The target was a flavodoxin-like domain-containing protein from Dikarya, possibly just one domain of it.

Target sequence: MAPKIAIVFYSMYGHIAKLAQAEKEGIEKAGGSVDLFQIPETLSADVLAKMHAPAQSADIPLLEDPAVLQEYDAFLLRHPHEIR

Starting antibody Fv (heavy chain H: and light chain L:, each numbered sequentially): VH: EVQLVESGAEVKKPGASVKVSCKASGYTFTKHSIHWVRQAPGQRLEWMGWIYIKNGRTKYSQKFQDRVTITRDTSASTAYMELSSLRSEDTAIYYCARLLGFSELPSSPSLSGALAYWGQGTLVTVSS VL: QSALTQPASVSGSPGQSITISCTGTSSDIGLYNFVSWFQQHPGKAPKLMLYDASNRPSGVSSRFSGSKSGNTASLTISGLQAEDEADYYCSSITRNFLYVFGGGTKLTVL

Predicted structure:
């Protein structure tokens, strides 16, 4: 198997999720293998409501423990602070 | 309160095996991994391996992969590290540790790999 | 080079500030912001003092601060106190989430 990559992201409004999906498609087209993970939501429902943030997608698995990333050859981290 | 309590000190002869236990409390044991890190006298910390408690998957440092076995007993909230074919250079303090959880980070949801919670350490002495 | 470089020792007087450096490569410190600092007193387990280069866990004094630039991270202790005398270790993470540790720095408070 060519490189096994994890893309770990947090996406409050969907923009980062779209970027992560595009990166997955590009890596797969180049012959890599990619798993997507979401960082679990830790903000309260009250805070999310004030920010007008939707719930996280149920279609993409949560990253339950970061040590799982050791199973991959590399990981990419996509978080709002890294993508302005 | 997260606590990791390890088994007592061990004295072993070369060629023997040792099994150190790490009893966890204060959190949902199955939602986290346990890491094993050792420290020989006067030396840096050395990562040995981890186990993800939920499914029992392990990953070992290349240095130790032929001699280390990490296991868990979820009903006892306990992880174990067994090191076989002991040599004098295996004399060290063996720690279990857990990472910061996502809910323990103070800012917006983010990833951290920090080893935040440590057992008290188990001294294993290997001498003839 | 699978190790981070720290000075073997540093010293300071009570009330002063000191800085401990931790130098790695573009494959660890230069890759992610996952730098941790640990304090270790004799006979004790390491205690996490800083994570992600500059964040303090709950219960850690604001006298401890951290920064990172390029391949070098720094731990600064201000208002130095006798109980700060200990060994200090840095750590970082590689692209496949493997840990790299520094060799440690002995801090002496004179």
């Amino acid at each position: 198997m060519a490189p096994k990559i994890a893309i770990v992201f947090y996406s409050m409004y969907g923009h980062i999720a779209k970027l992560a999906q595009a990166e997955k498609e590009g890596i797969e087209k180049a012959g890599g293998s990619v798993d997507l993970f979401q960082i679990p939501e830790t903000l309260s429902a009250d805070v999310l409501a004030k920010m007008h943030a939707p719930a996280q997608s149920a279609d993409i698995p949560l990253l339950e423990d970061p040590a799982v990333l050791q199973e991959y050859d590399a990981f990419l981290l996509r978080h709002p602070h890294e993508i302005r | 309160e997260v606590q990791l309590v390890e088994s007592g000190a061990e004295v072993k002869k070369p060629g023997a095996s040792v099994k150190v236990s790490c009893k966890a409390s204060g959190y949902t044991f199955t939602k986290h991994s346990i890491h094993w890190v050792r420290q020989a006298p006067g030396q840096r910390l050395e990562w040995m391996g981890w186990i993800y408690i939920k499914n029992g998957r392990t990953k070992y440092s290349q240095k130790f992969q032929d001699r280390v076995t990490i296991t868990r007993d979820t009903s006892a909230s306990t992880a174990y590290m067994e090191l076989s074919s002991l040599r004098s250079e295996d004399t060290a303090i063996y720690y279990c540790a857990r990472l910061l959880g996502f809910s323990e980070l103070p800012s917006s949801p983010s990833l951290s790999g920090a080893l935040a919670y440590w057992g008290q350490g188990t001294l294993v002495t290997v001498s003839s | 080079q699978s190790a981070l470089t720290q000075p073997a020792s540093v010293s300071g007087s009570p009330g002063q500030s000191i800085t401990i450096s931790c130098t790695g490569t573009s494959s660890d410190i230069g890759l992610y912001n996952f730098v941790s600092w640990f304090q270790q007193h004799p006979g004790k387990a390491p205690k996490l003092m800083l994570y992600d280069a500059s964040n303090r866990p709950s219960g850690v004094s604001s006298r401890f601060s951290g920064s990172k630039s390029g391949n070098t991270a720094s731990l600064t202790i201000s208002g130095l106190q006798a109980e700060d005398e200990a060994d200090y270790y840095c750590s970082s993470i590689t692209r496949n989430f493997l840990y790299v540790f520094g060799g440690g720095t002995k801090l002496t408070v004179l």

All structures and binding changes here came from computational prediction, not from experimental observation.

## Step 1: CDR-H2 and CDR-L3

With H:R57L and L:L98W in place, the binder was predicted to match the starting design, which remained the baseline. H:Leu57 still packed against target Glu71 but lacked arginine's salt bridge. L:Trp98 only grazed target Gln70, where leucine had packed. Neither original contact seemed essential.

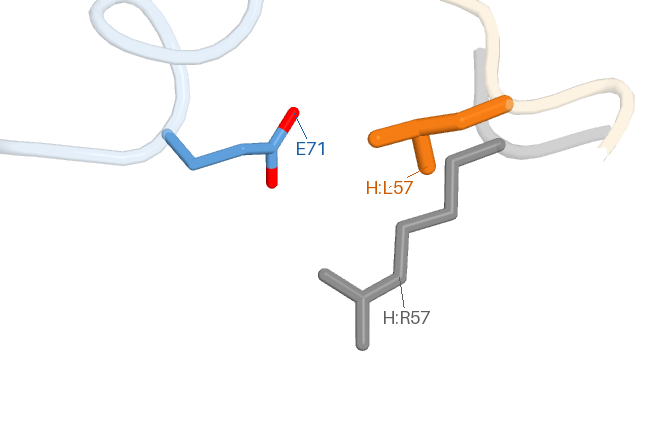
H:R57L beside target Glu71, with the old side chain gray, the new one orange and the target blue. In every panel, a dashed line is a polar contact in that particular model; only those that persist from model to model count as bonds in the text.

## Step 2: CDR-H2 and CDR-H3

The H:R57H and H:F102K variant was predicted to bind far worse, and it could not be placed reliably. H:Arg57 had paired with target Glu71, while H:Phe102 had packed against target Ile39, Pro40, Leu63 and Pro66. A charge in that greasy patch was a plausible culprit, though neither substitution was isolated.

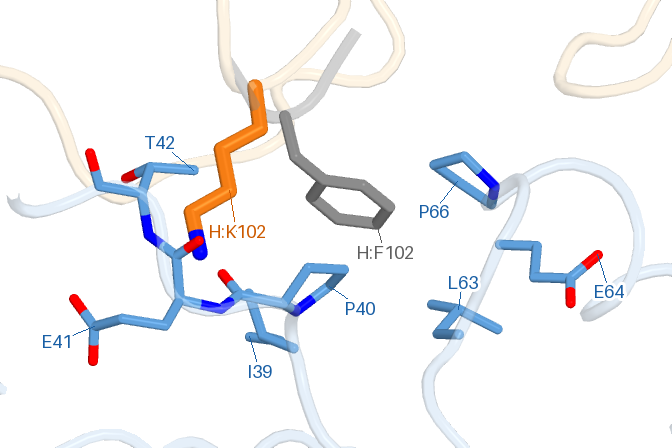
H:F102K laid onto the earlier pose, near target Ile39, Pro40, Leu63 and Pro66.

## Step 3: CDR-L3

Predicted binding with L:R95S held, leaving the baseline unchanged. L:Arg95 had packed on target Ala74 and made a backbone-to-backbone hydrogen bond with target Phe75. Serine merely brushed these residues and Asp73, so the long, charged side chain apparently contributed little.

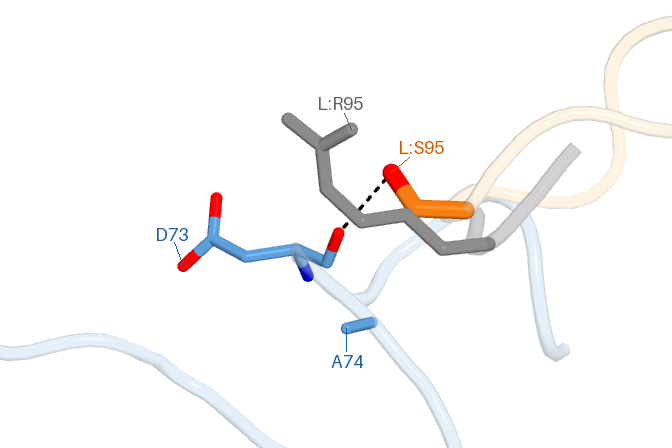
L:R95S beside target Asp73 and Ala74.

## Step 4: CDR-H2

With H:K54H, the modelled binder underperformed the baseline. H:Lys54 had formed a salt bridge with target Glu64, and the variant's pose was uncertain. Histidine is shorter and mostly neutral, so it probably could not replace that pairing.

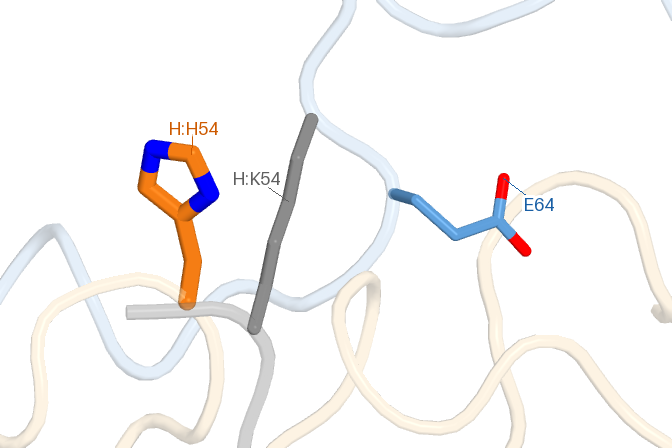
H:K54H near target Glu64.

## Step 5: CDR-H2 and CDR-L3

The H:I53P and L:R95S variant was predicted to bind better and became the baseline. Neither isoleucine nor proline at H:53 touched the target steadily. L:Ser95 lost the packing on target Ala74 but kept the backbone bond to Phe75, and L:Tyr32 gained a hydrogen bond to the backbone of target Leu77.

Since L:R95S alone had been neutral, the gain likely needed the proline, alone or with the serine. It may have stiffened CDR-H2, but the contacts did not establish why it would help.

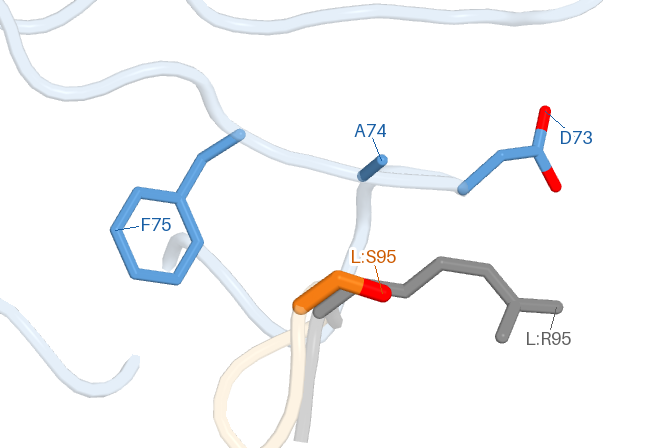
L:R95S beside target Asp73, Ala74 and Phe75.

## Step 6: CDR-H3

Computed binding with H:F102Y improved, and the substitution joined the baseline. Tyrosine kept the ring's packing on target Ile39, Pro40, Leu63 and Pro66 and added a hydrogen bond to the Leu63 backbone. Its hydroxyl probably supplied a polar anchor without sacrificing the hydrophobic fit.

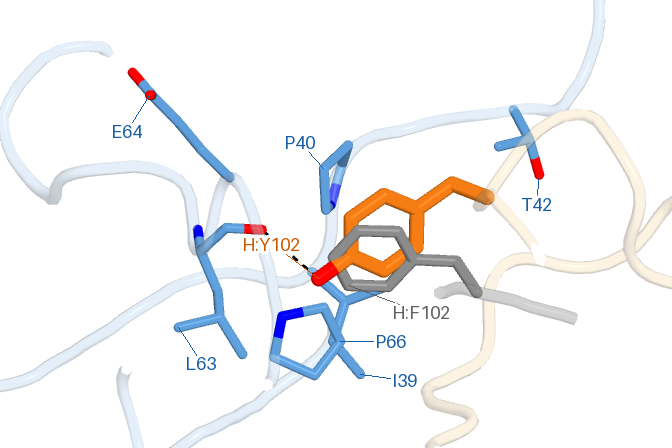
H:F102Y among target Ile39, Pro40, Leu63 and Pro66.

## Step 7: CDR-L1

With L:Y32S, the binder was predicted to fall far below the baseline, and its placement was unreliable. L:Tyr32 had packed on target Phe75 and Leu77 and hydrogen-bonded to the Leu77 backbone. Serine has a hydroxyl too, but presumably lacked the reach and surface to engage this strand.

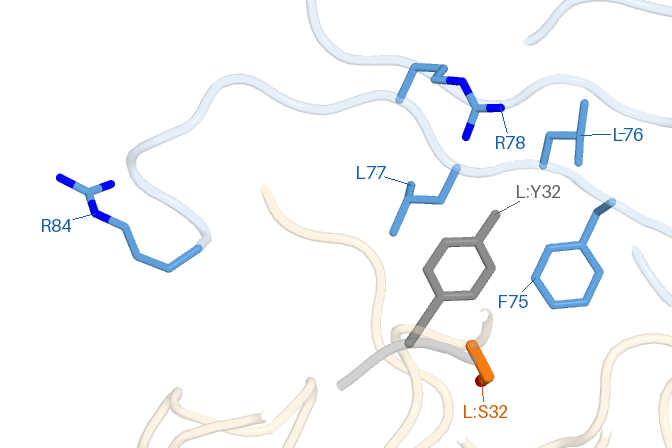
L:Y32S near target Phe75, Leu76 and Leu77.

## Step 8: CDR-H2 and CDR-L1

The H:Y52F and L:Y32K variant came out worse in the prediction. H:Phe52 packed on target Glu64 and Asp65 but lacked tyrosine's hydrogen bond to Glu64. L:Lys32 packed on target Phe75 and bonded to its backbone, but gave up Leu77. Elsewhere, H:Pro109 lost its bond to target His79, while H:Ser108 picked up target Ile83. Either substitution could have been responsible.

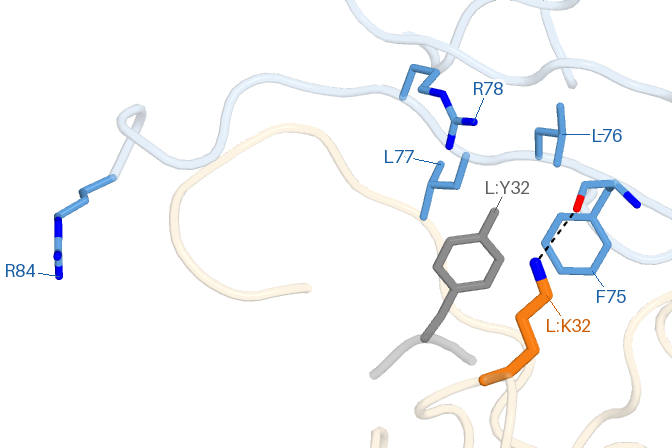
L:Y32K near target Phe75, Leu76 and Leu77.

## Step 9: CDR-L3

Predicted binding with L:N96G worsened sharply. L:Asn96 had only skimmed target Leu69, Gln70 and Tyr72 through Phe75. Glycine lost the light touches on Ala74 and Phe75, while L:Tyr32 gained a bond to the Phe75 backbone. These shifts hardly explained the drop, but glycine may have loosened the loop.

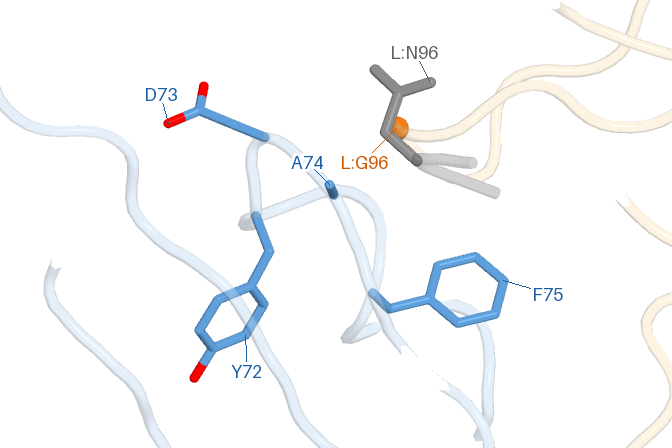
L:N96G beside target Tyr72, Asp73, Ala74 and Phe75.

## Step 10: CDR-H1 and CDR-H3

With H:S33R and H:P109V, the modelled binder badly trailed the baseline and had no dependable pose. H:Ser33 had hydrogen-bonded to target Asp65 through both backbone and side chain. H:Pro109 had packed on target Tyr10, Glu41 and Leu43, with a backbone bond to His79. Arginine's bulk or the loss of proline could each have disrupted the fit.

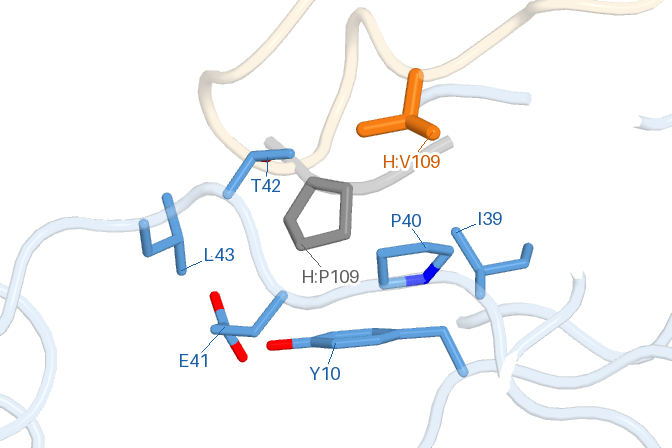
H:P109V laid onto the earlier pose, near target Tyr10, Glu41 and Leu43.

## Step 11: CDR-H3

The variant with only H:P109V was also predicted to bind far worse. Valine kept none of proline's contacts steadily, despite being similarly small and hydrophobic, suggesting that proline's backbone constraint mattered. This substitution could have accounted for the previous drop, leaving the effect of H:S33R unknown.

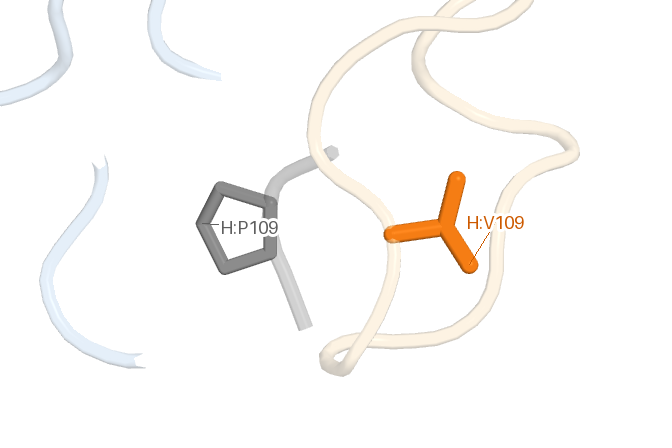
H:P109V with the old binder laid onto the new pose and no target residue close enough to draw.

## Step 12: CDR-H3

Computed binding with H:P109W worsened. Tryptophan packed on target Tyr10, His79 and Pro80, but lost Glu41, Leu43 and the backbone bond to His79. H:Ser108 gained packing on target Leu43, L:Asn96 packed on target Asp73, and L:Tyr32 switched its hydrogen bond from target Leu77 to Phi75's backbone. The large ring perhaps recovered some contact that valine could not, without restoring proline's geometry.

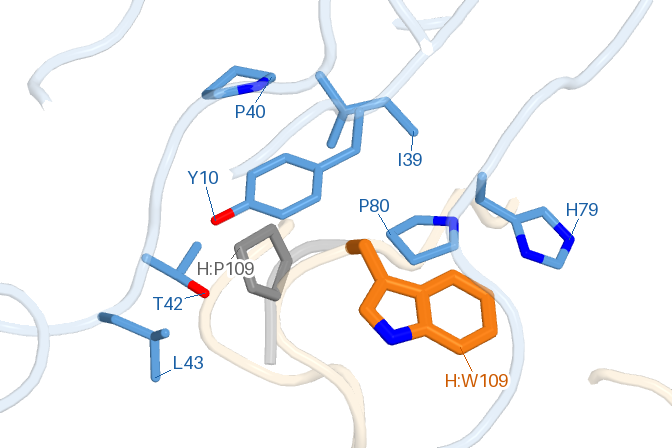
H:P109W near target Tyr10, Leu43, His79 and Pro80.

## Step 13: CDR-H3

With H:P109Y and H:S112I, the binder was predicted to lag far behind the baseline, with no trustworthy pose. Losing the proline that had sat against target Tyr10 was again a likely cause. However, H:Ser112 had lain just beside target Pro66, where a bulkier isoleucine might also have interfered.

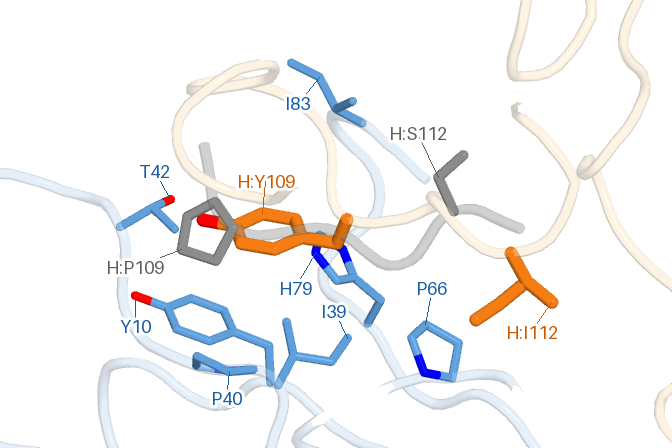
H:P109Y and H:S112I laid onto the earlier pose, near target Tyr10, Pro66 and His79.

## Step 14: CDR-H3

The H:Y102F and H:A114G variant was expected to bind far worse and could not be positioned confidently. The reversion removed the hydroxyl credited with bonding to target Leu63, while H:Ala114 had made no steady contact. Earlier baselines had tolerated H:Phe102, so glycine probably added to the damage, perhaps through loop flexibility.

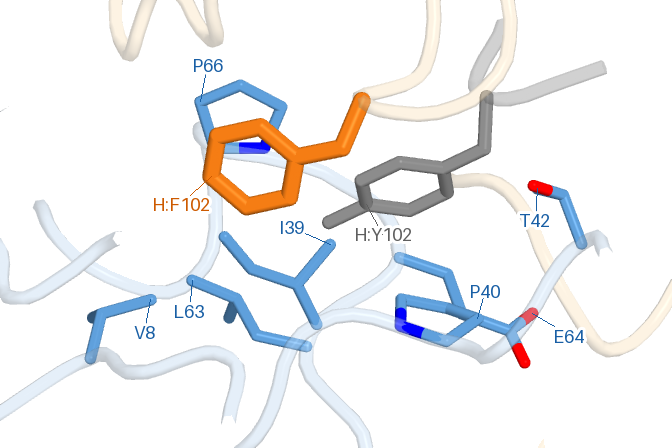
H:Y102F near target Ile39, Pro40, Leu63 and Pro66.

## Step 15: CDR-H3

Predicted binding with H:S112G declined. Both serine and glycine only grazed target Pro66, but neighboring H:Leu111 traded target Leu77 for Leu69 and Phe75. Serine may therefore have helped hold that leucine in position.

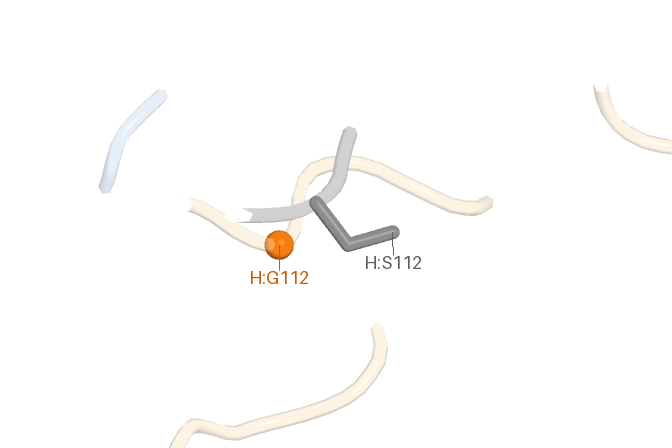
H:S112G, with no target residue close enough to draw.

## Step 16: CDR-L3

With L:N96S, the binder was predicted to match the baseline, which stayed unchanged. Serine brushed the same target residues as asparagine, including Ala74 and Phe75, and H:Trp50 gained packing on target Glu71. Given the glycine result, this position seemed to need a side chain, though not asparagine specifically.

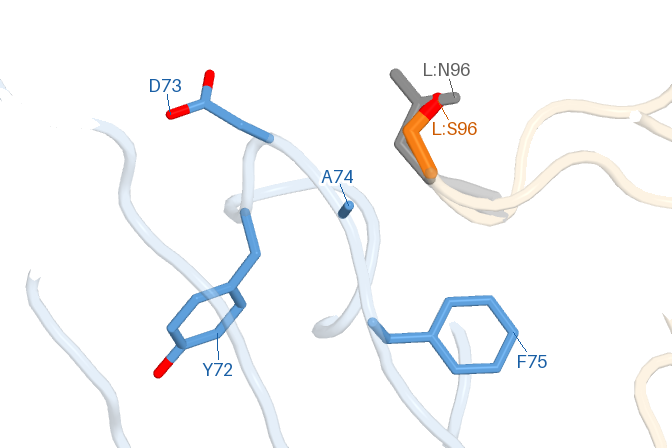
L:N96S beside target Tyr72, Asp73, Ala74 and Phe75.

## What the predictions favored

The best design came from step 6 and carried H:I53P, H:F102Y and L:R95S. It was predicted to bind far better than the start, with moderate confidence in the modelled interface.

Final sequence: VH: EVQLVESGAEVKKPGASVKVSCKASGYTFTKHSIHWVRQAPGQRLEWMGWIYPKNGRTKYSQKFQDRVTITRDTSASTAYMELSSLRSEDTAIYYCARLLGYSELPSSPSLSGALAYWGQGTLVTVSS VL: QSALTQPASVSGSPGQSITISCTGTSSDIGLYNFVSWFQQHPGKAPKLMLYDASNRPSGVSSRFSGSKSGNTASLTISGLQAEDEADYYCSSITSNFLYVFGGGTKLTVL

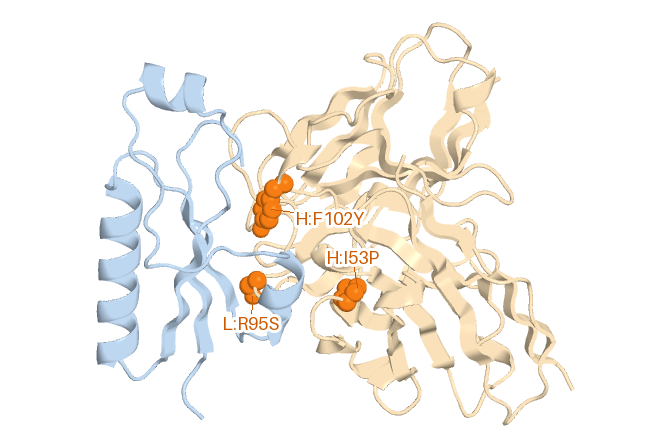
The final complex, with the target pale blue, the binder pale orange and side chains that differ from the start as orange spheres.

The predictions favored tyrosine at H:102, to cover the target's Ile39, Pro40, Leu63 and Pro66 patch and bond to its backbone. They also favored tyrosine at L:32, against target Phe75 and Leu77, and proline at H:109, beside target Tyr10 and Leu43. Near target Glu64, the positive charge of H:Lys54 was preferred over histidine, while H:Pro53 seemed to help indirectly.

H:Ser33 and H:Tyr52 supplied hydrogen bonds to target Asp65 and Glu64, and H:Trp50, H:Leu111 and L:Phe97 packed around the helix spanning target Pro66 to Glu71. None of these was tested alone. H:57, L:95 and L:98 looked more forgiving.

The predictions argued against replacing H:Pro109, removing the ring at L:32, and probably putting a charge at H:102. They also disfavored glycine at L:96, H:112 and possibly H:114, where residues with little direct contact appeared to keep the binding loops in shape.